How do you hold on to a surface that is greasy and positively charged at once? The site here pairs nonpolar side chains (L4, L11, L28, M99, W31, W106) with arginines (R10, R30, R102, R103), and an exposed strand, 99 to 106, offers its backbone for hydrogen bonds. A binder has to cover the nonpolar parts, answer the charge and satisfy the backbone together. The target is an Rv3235 family protein from Arthrobacter, perhaps only one domain of it. The binder is a nanobody, which reaches out with three loops, CDR1 to CDR3. Every structure below is a computed model and every effect on binding is a computed interface score, with no experiment behind either. Both chains are numbered sequentially from their first residue.

Target sequence: MSQLKGQVHRLVQAIMEALNGSRPLQQLSRWMEPELFASLQLRRALVQESQEHFGRSRPSPYADAHVQSVHAQCPTSQIVEATAVVRCRKRTRAVAIRMEARRTSWIVTALEIG

Starting binder sequence: QVQLQESGGGLVQAGDSLRLSCTTSGSSVSDYNVGWFRQAPGEEREFGASIPTFGPIVYADSVKGRFTISRDNAKNTVYLQMNSLKAEDTAVYYCAAIPAFPDDDPDDEDYWGQGTQVTVSS

The two are predicted to dock like this:
């Protein structure tokens, strides 16, 4: 439904912004499994280390990310599986996301960035 | 920012019903999951029920079948219909607005009302 697609859109956009540095990554910790969040922290740290070493000659692989479309399904009432098409400065990426319902929120339990 | 105000609490007898209201202002509630929590004296705050922006309504086992949560977005209000009340339901009841997704506000905190007392006498 459109409410679901809209929320997935905003969540994926926030994830891409956190990876490219335009959003505080810590903001996302409450929306995802701790192990998944730790993997995102590592991914961003590696990008930041590369940018500090090479300066502006190697922009973020996630620069200027914009979610263009979302396809979402609910295999059960407690599971969302979705794919977002994300345009970045250099190329378009597919982002696959799985969310599971909890008491007061949906939590990202799996994430694949192409 | 969203501000929350609970109402509808009071003193009732076991077996009675009450309807609590949580009215929001300051921001649209469409971006928030809303939950009802309760706290008896000397105890930790306990989850009761929640109604998300989408997906399943959740109830704690202790209230399932007796309490019903509902949302009226046109009135910016979430209700908790409490039926078949028991002495164990005596508590201060709080509503909370929990961000459904990250937004541009760097302080994605939960927002809490001041609470309303429910007392169930036997």
């Amino acid at each position: 439904m459109s409410q679901l697609k809209g929320q997935v859109h905003r969540l994926v956009q926030a994830i891409m912004e956190a990876l490219n540095g335009s959003r505080p990554l810590q903001q996302l910790s409450r929306w995802m499994e701790p192990e998944l969040f730790a993997s995102l922290q590592l991914r961003r740290a590696l990008v930041q280390e590369s940018q500090e070493h090479f300066g502006r000659s190697r922009p973020s692989p996630y620069a200027d990310a914009h979610v263009q479309s979302v396809h979402a399904q609910c295999p059960t009432s407690q599971i969302v599986e979705a794919t977002a098409v994300v345009r970045c400065r250099k190329r378009t990426r597919a982002v696959a996301i799985r969310m599971e319902a909890r008491r007061t929120s949906w939590i990202v339990t799996a994430l694949e960035i192409g | 920012q969203v501000q929350l105000q609970e109402s509808g609490g009071g003193l009732v007898q076991a077996g009675d019903s009450l309807r609590l209201s949580c009215t929001t202002s300051g921001s649209s509630v469409s971006d928030y999951n809303v939950g009802w929590f309760r706290q008896a004296p000397g105890e930790e705050r306990e989850f009761g029920a929640s109604i998300p922006t989408f997906g399943p309504i959740v109830y704690a086992d202790s209230v399932k079948g007796r309490f019903t949560i509902s949302r009226d977005n046109a009135k910016n209000t979430v209700y908790l219909q409490m039926n078949s009340l028991k002495a164990e339901d005596t508590a201060v009841y709080y509503c909370a607005a929990i961000p459904a997704f990250p937004d541009d506000d760097p302080d994605d905190e939960d927002y809490w009302g001041q609470g309303t007392q429910v007392t169930v006498s036997s």

Q: Say we engineer N33L/S50H/T53Q/V58P into the binder. Gain, loss, or no real change in predicted binding?

A: A large predicted loss. In the starting design, the side chains of N33 (CDR1) and S50 (CDR2) hydrogen-bond to the target's backbone at T104 and R103. T53 bonds to the target's Q7, and V58 rests against its R103. With all four mutations, the model finds no placement it trusts, so there are no new contacts to read. Leucine cannot hydrogen-bond through its side chain, which may contribute, but the four are not separated. The start remains the best design so far.

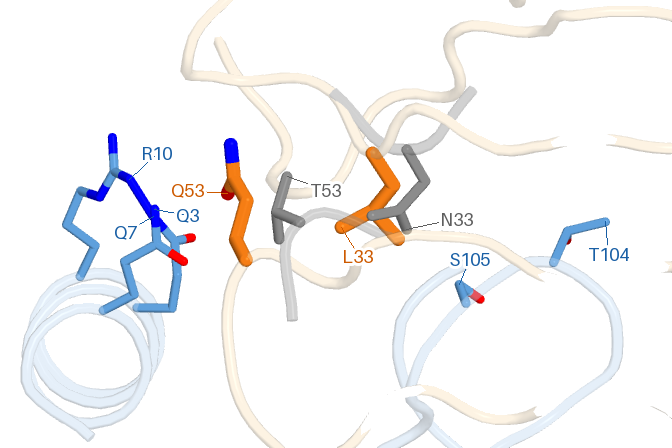
Close-up of N33L and T53Q near the target's Q3, Q7, R10, T104 and S105, with the old side chain in gray, the new one in orange and the target in blue. Here and below, any dashes link polar atoms that lie close in one sampled model; a bond that most other predictions lack is treated as absent in the text.

Q: In terms of predicted binding, is the V58F design an improvement or a regression over the best design so far?

A: An improvement. V58 in CDR2 touches only the target's R103. F58 reaches along the strand to cover A101, R102 and R103, and P102 in CDR3 now also touches the target's Q27. The likely reason is size: a broad aromatic ring covers more of the strand and of the nonpolar stretches of the arginine side chains. This is a single mutation, so the predicted gain belongs to it. V58F is carried forward.

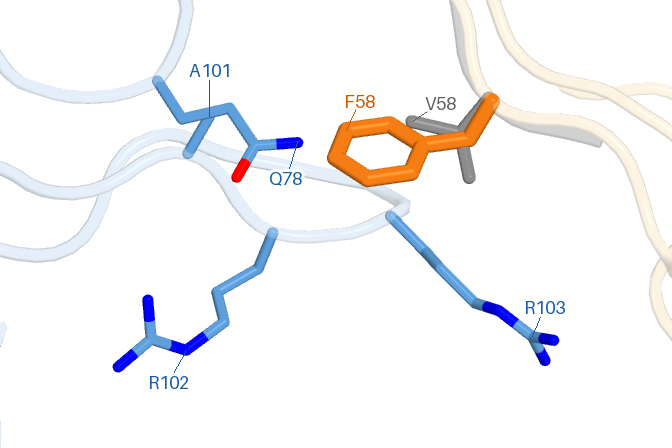
Close-up of V58F beside the target's Q78, A101, R102 and R103.

Q: Would F54M/A100V/D108Q make the binder better?

A: Probably not; it is predicted to be worse. F54, in CDR2, covers the target's Q3, L4, Q7 and W106, while M54 keeps only L4, plus a backbone hydrogen bond to W106. In CDR3, V100 gains backbone bonds to Q7 and W31, but Q108 loses the bond D108 made to Q27. A flexible methionine may be a poor stand-in for a flat ring here, though the trial cannot assign blame among three mutations. The V58F design stays the best so far.

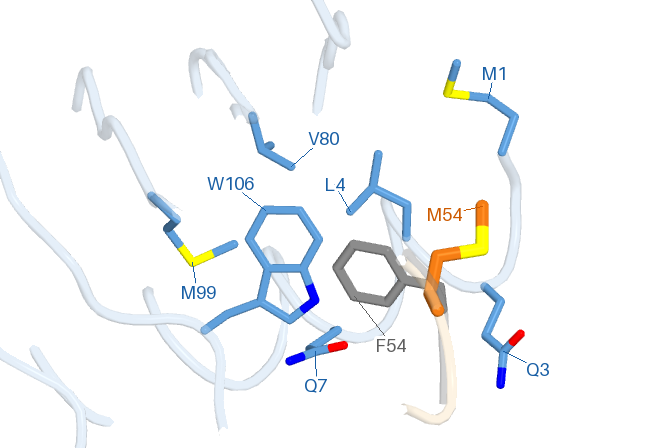
Close-up of F54M with the target's M1, Q3, L4, Q7, V80, M99 and W106.

Q: Label the F54I design as gain, loss, or neutral with respect to predicted binding.

A: Loss. This time position 54 changes alone. I54 still touches the target's Q3 and L4 and keeps the backbone bond to W106, but its side chain no longer covers Q7 or W106. Nearby, T53 loses its hydrogen bond to Q7. Isoleucine is nonpolar but smaller than phenylalanine and has no ring, which plausibly explains the lost coverage. F54 is retained.

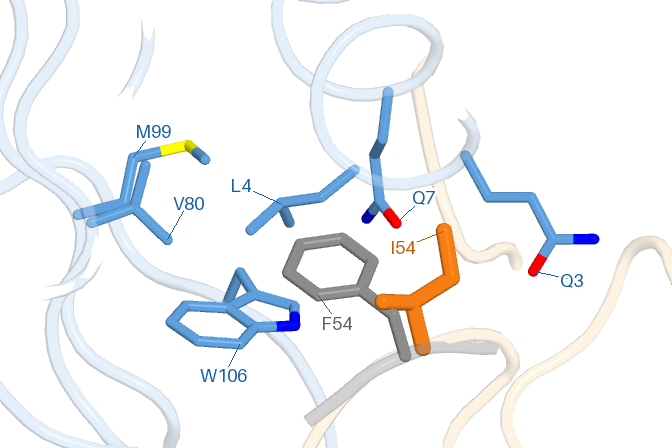
Close-up of F54I with the target's Q3, L4, Q7, V80, M99 and W106.

Q: Does F54Y/I57T/D104P/P106G compromise predicted binding relative to the best design so far?

A: No, it is predicted to be an improvement. The binder also settles differently on the target. Y54 has no steady contact in this model, and neither do T57 and G106. P104, in CDR3, now rests on the target's L11 and A14, where D104 only grazed R23. The backbones of P99 and A100 bond to S105 and W106, while T53 loses its bond to Q7. A nonpolar proline plausibly suits L11 and A14 better than a charged aspartate, but the shift and the grouping leave the cause open. All four mutations are carried forward.

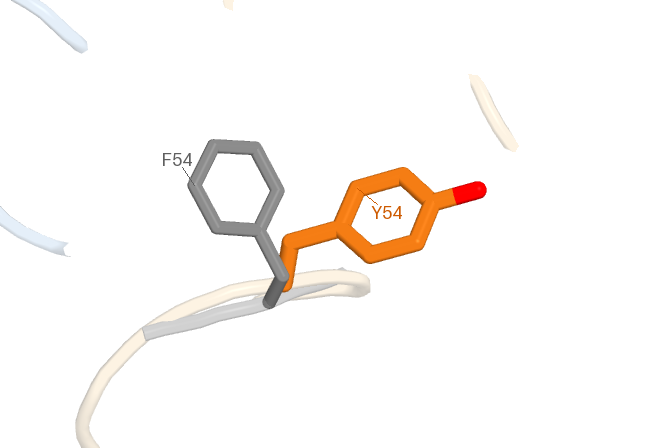
Close-up of F54Y, with the old binder laid onto the new pose and no target residue close enough to be drawn.

Q: Say we engineer N33D/F101Y/P102V/P104L into the binder. Gain, loss, or no real change in predicted binding?

A: A large predicted loss. The pose shifts again. D33 loses the side-chain bond to T104's backbone. In CDR3, F101 sits against the target's L4, Q7, M99 and W106, whereas Y101 touches Q7 and R10. V102 keeps L11 and W31 but loses M99, and L104 gives up L11 and A14. A new salt bridge from D103 to R23 does not rescue the design. Tyrosine's polar hydroxyl may fit the nonpolar pocket poorly, but no single mutation can be blamed. The best design is unchanged.

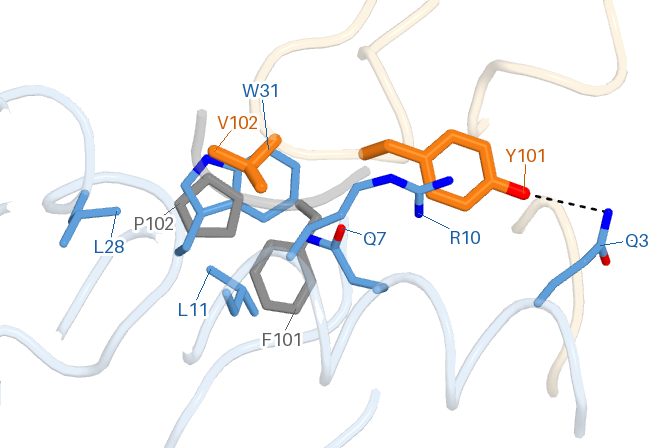
Close-up of F101Y and P102V, with the old binder laid onto the new pose, near the target's Q3, Q7, R10, L11, L28 and W31.

Q: In terms of predicted binding, is the Y59D/A100R/F101V/D110S design an improvement or a regression over the best design so far?

A: A regression, and a large one. Before the change, F101 fills the nonpolar pocket, A100 pairs backbone to backbone with the target's W106, and D110 at the end of CDR3 forms a salt bridge with R30. Y59 merely brushes R103. Afterwards the model has no dependable pose. Serine carries no charge to pair with R30, one plausible cost among several. None of the four is kept.

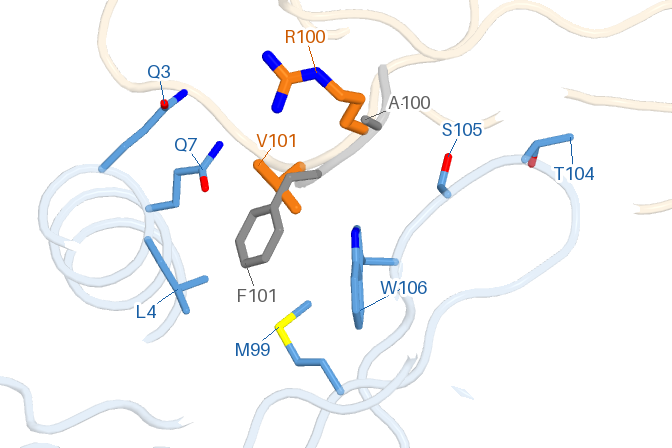
Close-up of A100R and F101V, laid onto the earlier design's pose, near the target's Q3, L4, Q7, M99, T104, S105 and W106.

Q: Would G55N/D108N/D110R make the binder better?

A: Probably not; it looks far worse. D108 and D110, both in CDR3, form salt bridges with the target's R30, and D108 also rests on W31. G55 in CDR2 only skims S77. The mutations neutralize one aspartate and reverse the charge of the other, and the model loses confidence in how the partners meet. Arginine facing arginine should repel, which is the likeliest chemical objection, though the trial does not isolate it. The best design stands.

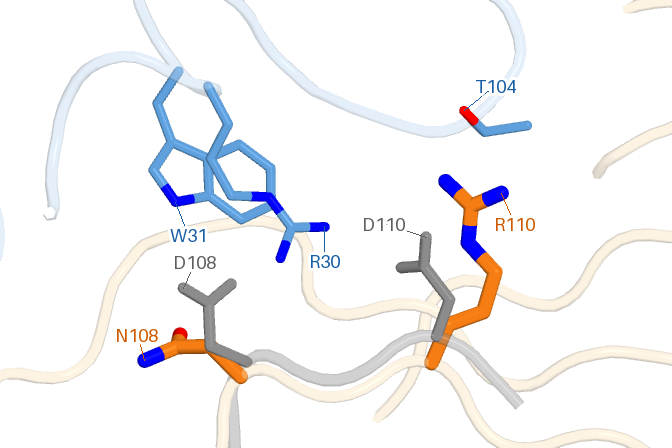
Close-up of D108N and D110R near the target's R30, W31 and T104.

Q: Label the F58E/A100T/D103E design as gain, loss, or neutral with respect to predicted binding.

A: Loss, and a large one. F58 covers the target's A101, R102 and R103, A100 pairs with W106 through the backbone, and D103 in CDR3 has a salt bridge with R10. A glutamate near two arginines sounds attractive, yet the model cannot place this design reliably. Perhaps the charge does not repay the lost aromatic coverage, but the three mutations came together. F58 stays.

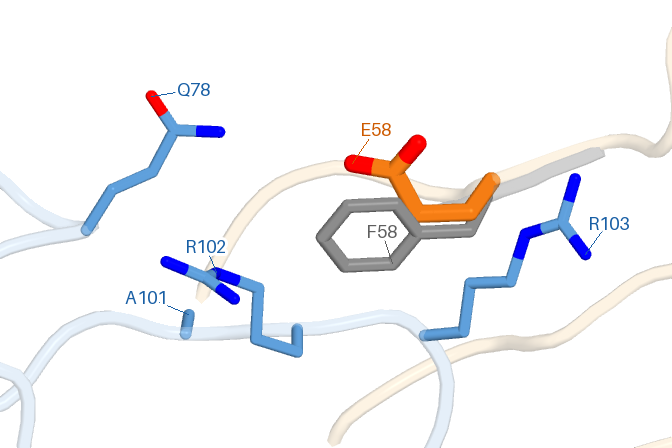
Close-up of F58E, laid onto the earlier design's pose, near the target's Q78, A101, R102 and R103.

Q: Does V29L/P52L/F58N/I98V compromise predicted binding relative to the best design so far?

A: Yes, severely. Here the model does give a pose to read. L52, in CDR2, gains contact with the target's A101, T104, S105 and W106, and V98 still touches T104 as I98 did. N58, however, only grazes Q78, R102 and R103, and the backbone bonds from P99 and A100 to the strand are gone. L29 touches nothing. Asparagine is small and polar, so it plausibly cannot replace the ring at 58, but the grouping leaves this unproven. Nothing is carried forward.

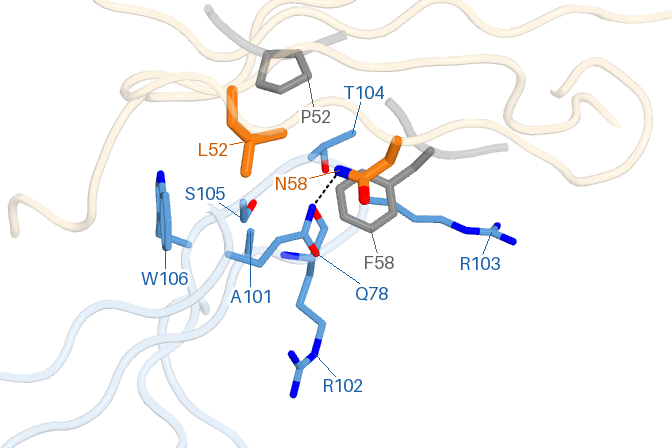
Close-up of P52L and F58N near the target's Q78, A101, R102, R103, T104, S105 and W106.

Q: Say we engineer P99E into the binder. Gain, loss, or no real change in predicted binding?

A: A large predicted loss, from one mutation. P99, in CDR3, rests on the target's W31 and makes a backbone bond to S105. E99 does neither and only brushes T104, and the neighboring A100 loses its backbone pairing with W106. A charged side chain is probably a poor substitute for a nonpolar one against tryptophan. P99 is retained.

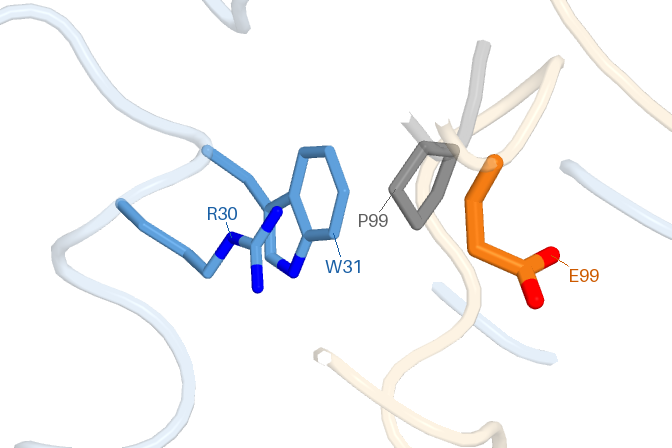
Close-up of P99E near the target's R30 and W31.

Q: In terms of predicted binding, is the I98N/F101I/D105Y design an improvement or a regression over the best design so far?

A: A regression, again large. All three positions are in CDR3: I98 touches the target's T104, F101 fills the pocket around L4, Q7, M99 and W106, and D105 pairs with R23. The mutated design has no pose the model trusts. Tyrosine cannot replace the negative charge facing R23, and this may matter alongside the other two changes. The best design is unchanged.

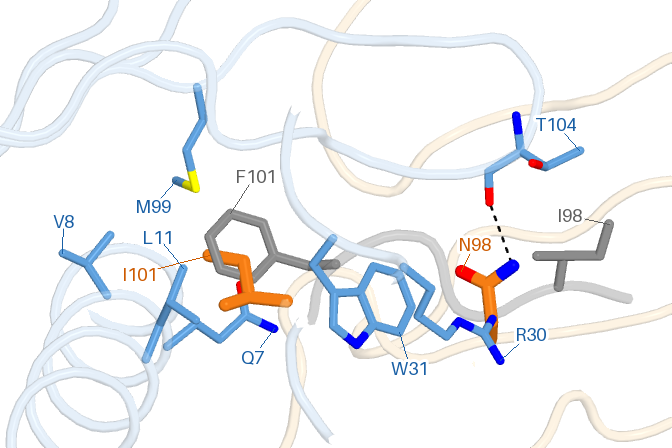
Close-up of I98N and F101I near the target's Q7, V8, L11, R30, W31, M99 and T104.

Q: Would D31N/N33D/F58L/D103L make the binder better?

A: Probably not; it looks far worse. N33 bonds to T104's backbone, F58 covers the strand, and D103 pairs with the target's R10, while D31 in CDR1 barely meets Q3. With the mutations, no reliable arrangement emerges. Leucine at 103 has no charge to offer R10, and leucine at 58 has no ring. Either could hurt, and the trial does not say which. All four are dropped.

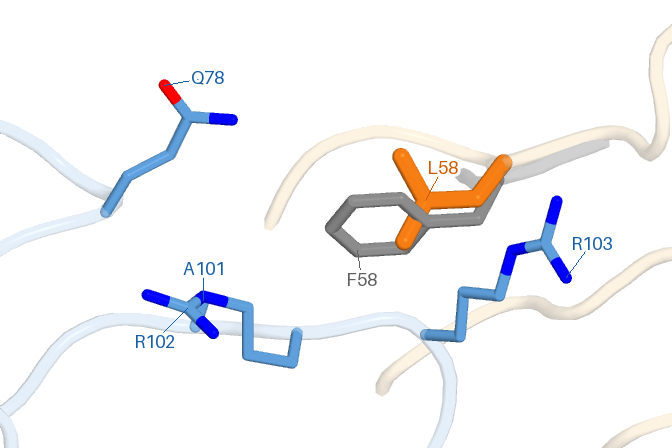
Close-up of F58L, laid onto the earlier design's pose, near the target's Q78, A101, R102 and R103.

Q: Label the N33K/S50R/Y59N/I98G design as gain, loss, or neutral with respect to predicted binding.

A: Loss, a large one. N33 and S50 use their side chains to bond to the target's backbone at T104 and R103, I98 touches T104, and Y59 lies at the edge of R103. The mutated design cannot be placed with confidence. Lysine and arginine bring bulk and positive charge close to R102 and R103, so repulsion is a reasonable suspicion, though not an isolated one. The best design holds.

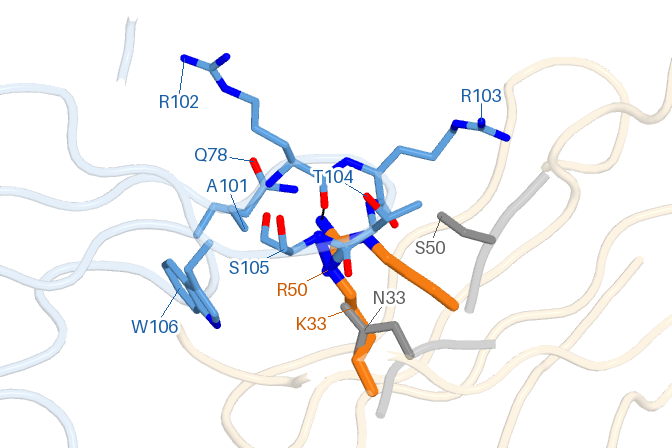
Close-up of N33K and S50R near the target's Q78, A101, R102, R103, T104, S105 and W106.

Q: Does F58M/A100L/P102D/D103E compromise predicted binding relative to the best design so far?

A: Yes, by a large margin. F58 covers the strand, A100 pairs with W106, P102 rests on the target's L11, W31 and M99, and D103 pairs with R10. Once mutated, the interface has no trustworthy model. Aspartate at 102 would put a charge among nonpolar neighbors, a plausible penalty, but three other mutations share the result. None is kept.

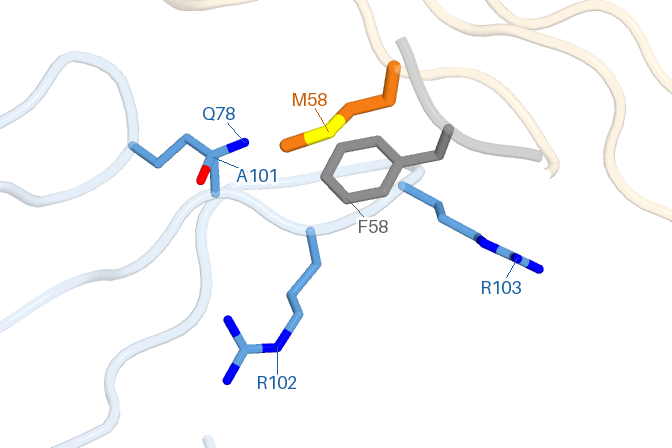
Close-up of F58M near the target's Q78, A101, R102 and R103.

Q: Say we engineer P52L/P56A/D103S into the binder. Gain, loss, or no real change in predicted binding?

A: A predicted gain. P52 had no steady contact, while L52 rests on the target's A101, T104 and W106. A56 still touches Q78, as P56 did. S103 gives up the salt bridge to R10, and P99 and A100 lose their earlier contacts with W31, S105 and W106. In exchange, S30 and D31 in CDR1 now hydrogen-bond to Q3. Leucine's nonpolar reach toward W106 is a plausible help, but the three mutations share the credit. All are carried forward.

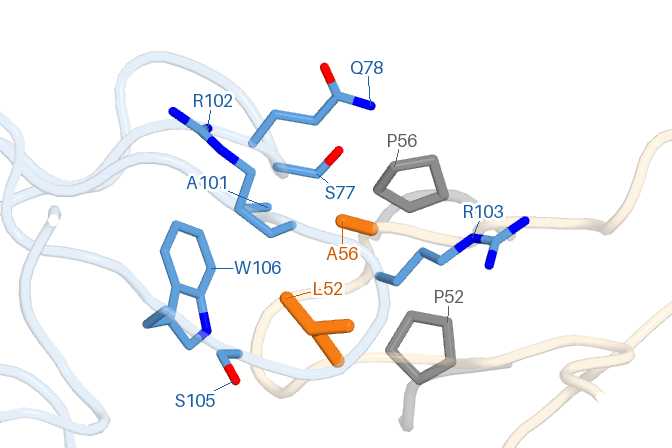
Close-up of P52L and P56A near the target's S77, Q78, A101, R102, R103, S105 and W106.

Q: In terms of predicted binding, is the A56Q/F101Y/P102F/P104A design an improvement or a regression over the best design so far?

A: A regression. F102 spreads over many target residues, from R10 and L11 to L28 and W31, and Q56 bonds to S77's backbone. But Y101 loses L11, M99 and W106, A104 no longer rests on R10, and the CDR1 bonds to Q3 disappear. Bulk at 102 may come at the expense of its neighbors, though the contacts do not settle it. The best design remains as it was.

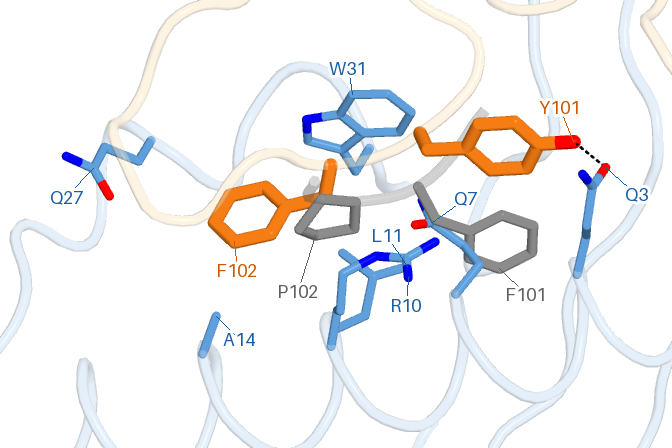
Close-up of F101Y and P102F near the target's Q3, Q7, R10, L11, A14, Q27 and W31.

Q: Would S103D make the binder better?

A: Probably not; it looks worse. This single mutation restores the salt bridge to the target's R10, and D105 regains one with R23. Yet S30 loses its side-chain bond to Q3, and P99 and A100 lose backbone bonds to W31. Opposite charges normally attract, so the new pairs alone would suggest a gain; perhaps the lost hydrogen bonds outweigh them. S103 stays.

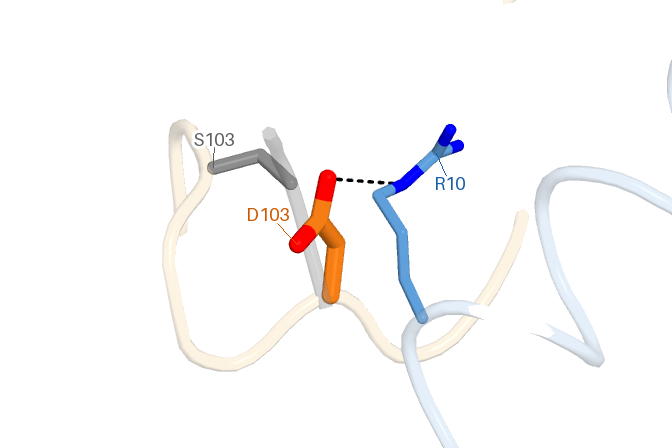
Close-up of S103D near the target's R10.

Q: Label the D31S/Y54S/G55D/E109Y design as gain, loss, or neutral with respect to predicted binding.

A: Loss. In the best design so far, Y54 does have contacts: its side chain bonds to Q7 and to L4's backbone and covers the target's L4, C74 and W106. S54 moves to S77 and keeps only W106 of that set. S31 loses D31's bond to Q3, and D55 and Y109 find no steady contact. Serine is probably too small to do tyrosine's work, but the mutations are not separated. None is adopted.

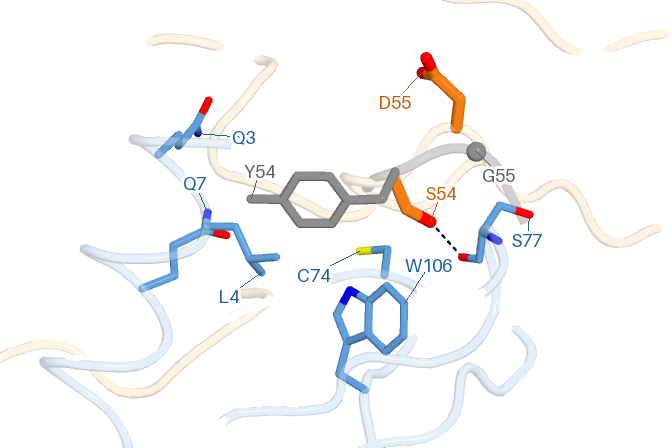
Close-up of Y54S and G55D near the target's Q3, L4, Q7, C74, S77 and W106.

The best design overall is therefore the one carrying P52L/F54Y/P56A/I57T/V58F/D103S/D104P/P106G, predicted to be far better than the start.

Final binder sequence: QVQLQESGGGLVQAGDSLRLSCTTSGSSVSDYNVGWFRQAPGEEREFGASILTYGATFYADSVKGRFTISRDNAKNTVYLQMNSLKAEDTAVYYCAAIPAFPSPDGDDEDYWGQGTQVTVSS

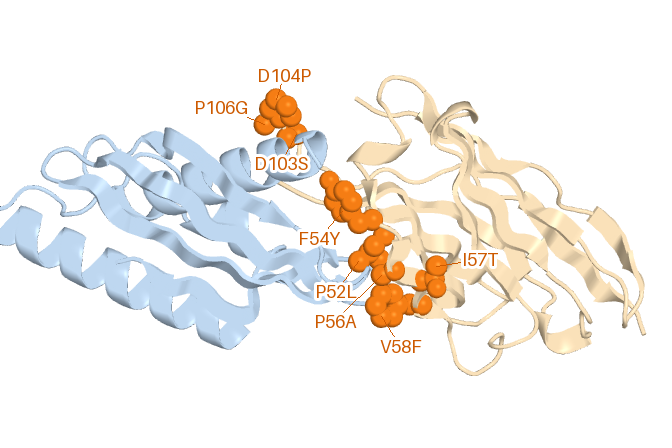
The whole final complex, with the target in pale blue, the binder in pale orange and the side chains that differ from the start as orange spheres.

What does this target want from a binder? The predictions favor a large aromatic at 58 over the strand; V58F gains alone, and every later replacement there sits in a losing group. They favor an aromatic at 54: isoleucine loses alone, and tyrosine serves in the final design. Phenylalanine at 101 suits the pocket around Q7, M99 and W106, and proline at 99 is clearly preferred to glutamate. Leucine at 52 adds nonpolar contact, though it appears in both a winning and a losing group.

Small polar side chains at 33 and 50 fit the strand's backbone, and aspartates at 108 and 110 suit R30, although the evidence for these four comes only from grouped mutations. Things to avoid, with the same doubt, are added positive charge near the arginines and charge or polarity in the nonpolar pocket. Nor is more negative charge always better: at 103, serine is predicted to beat aspartate in the final setting, even though aspartate pairs with R10.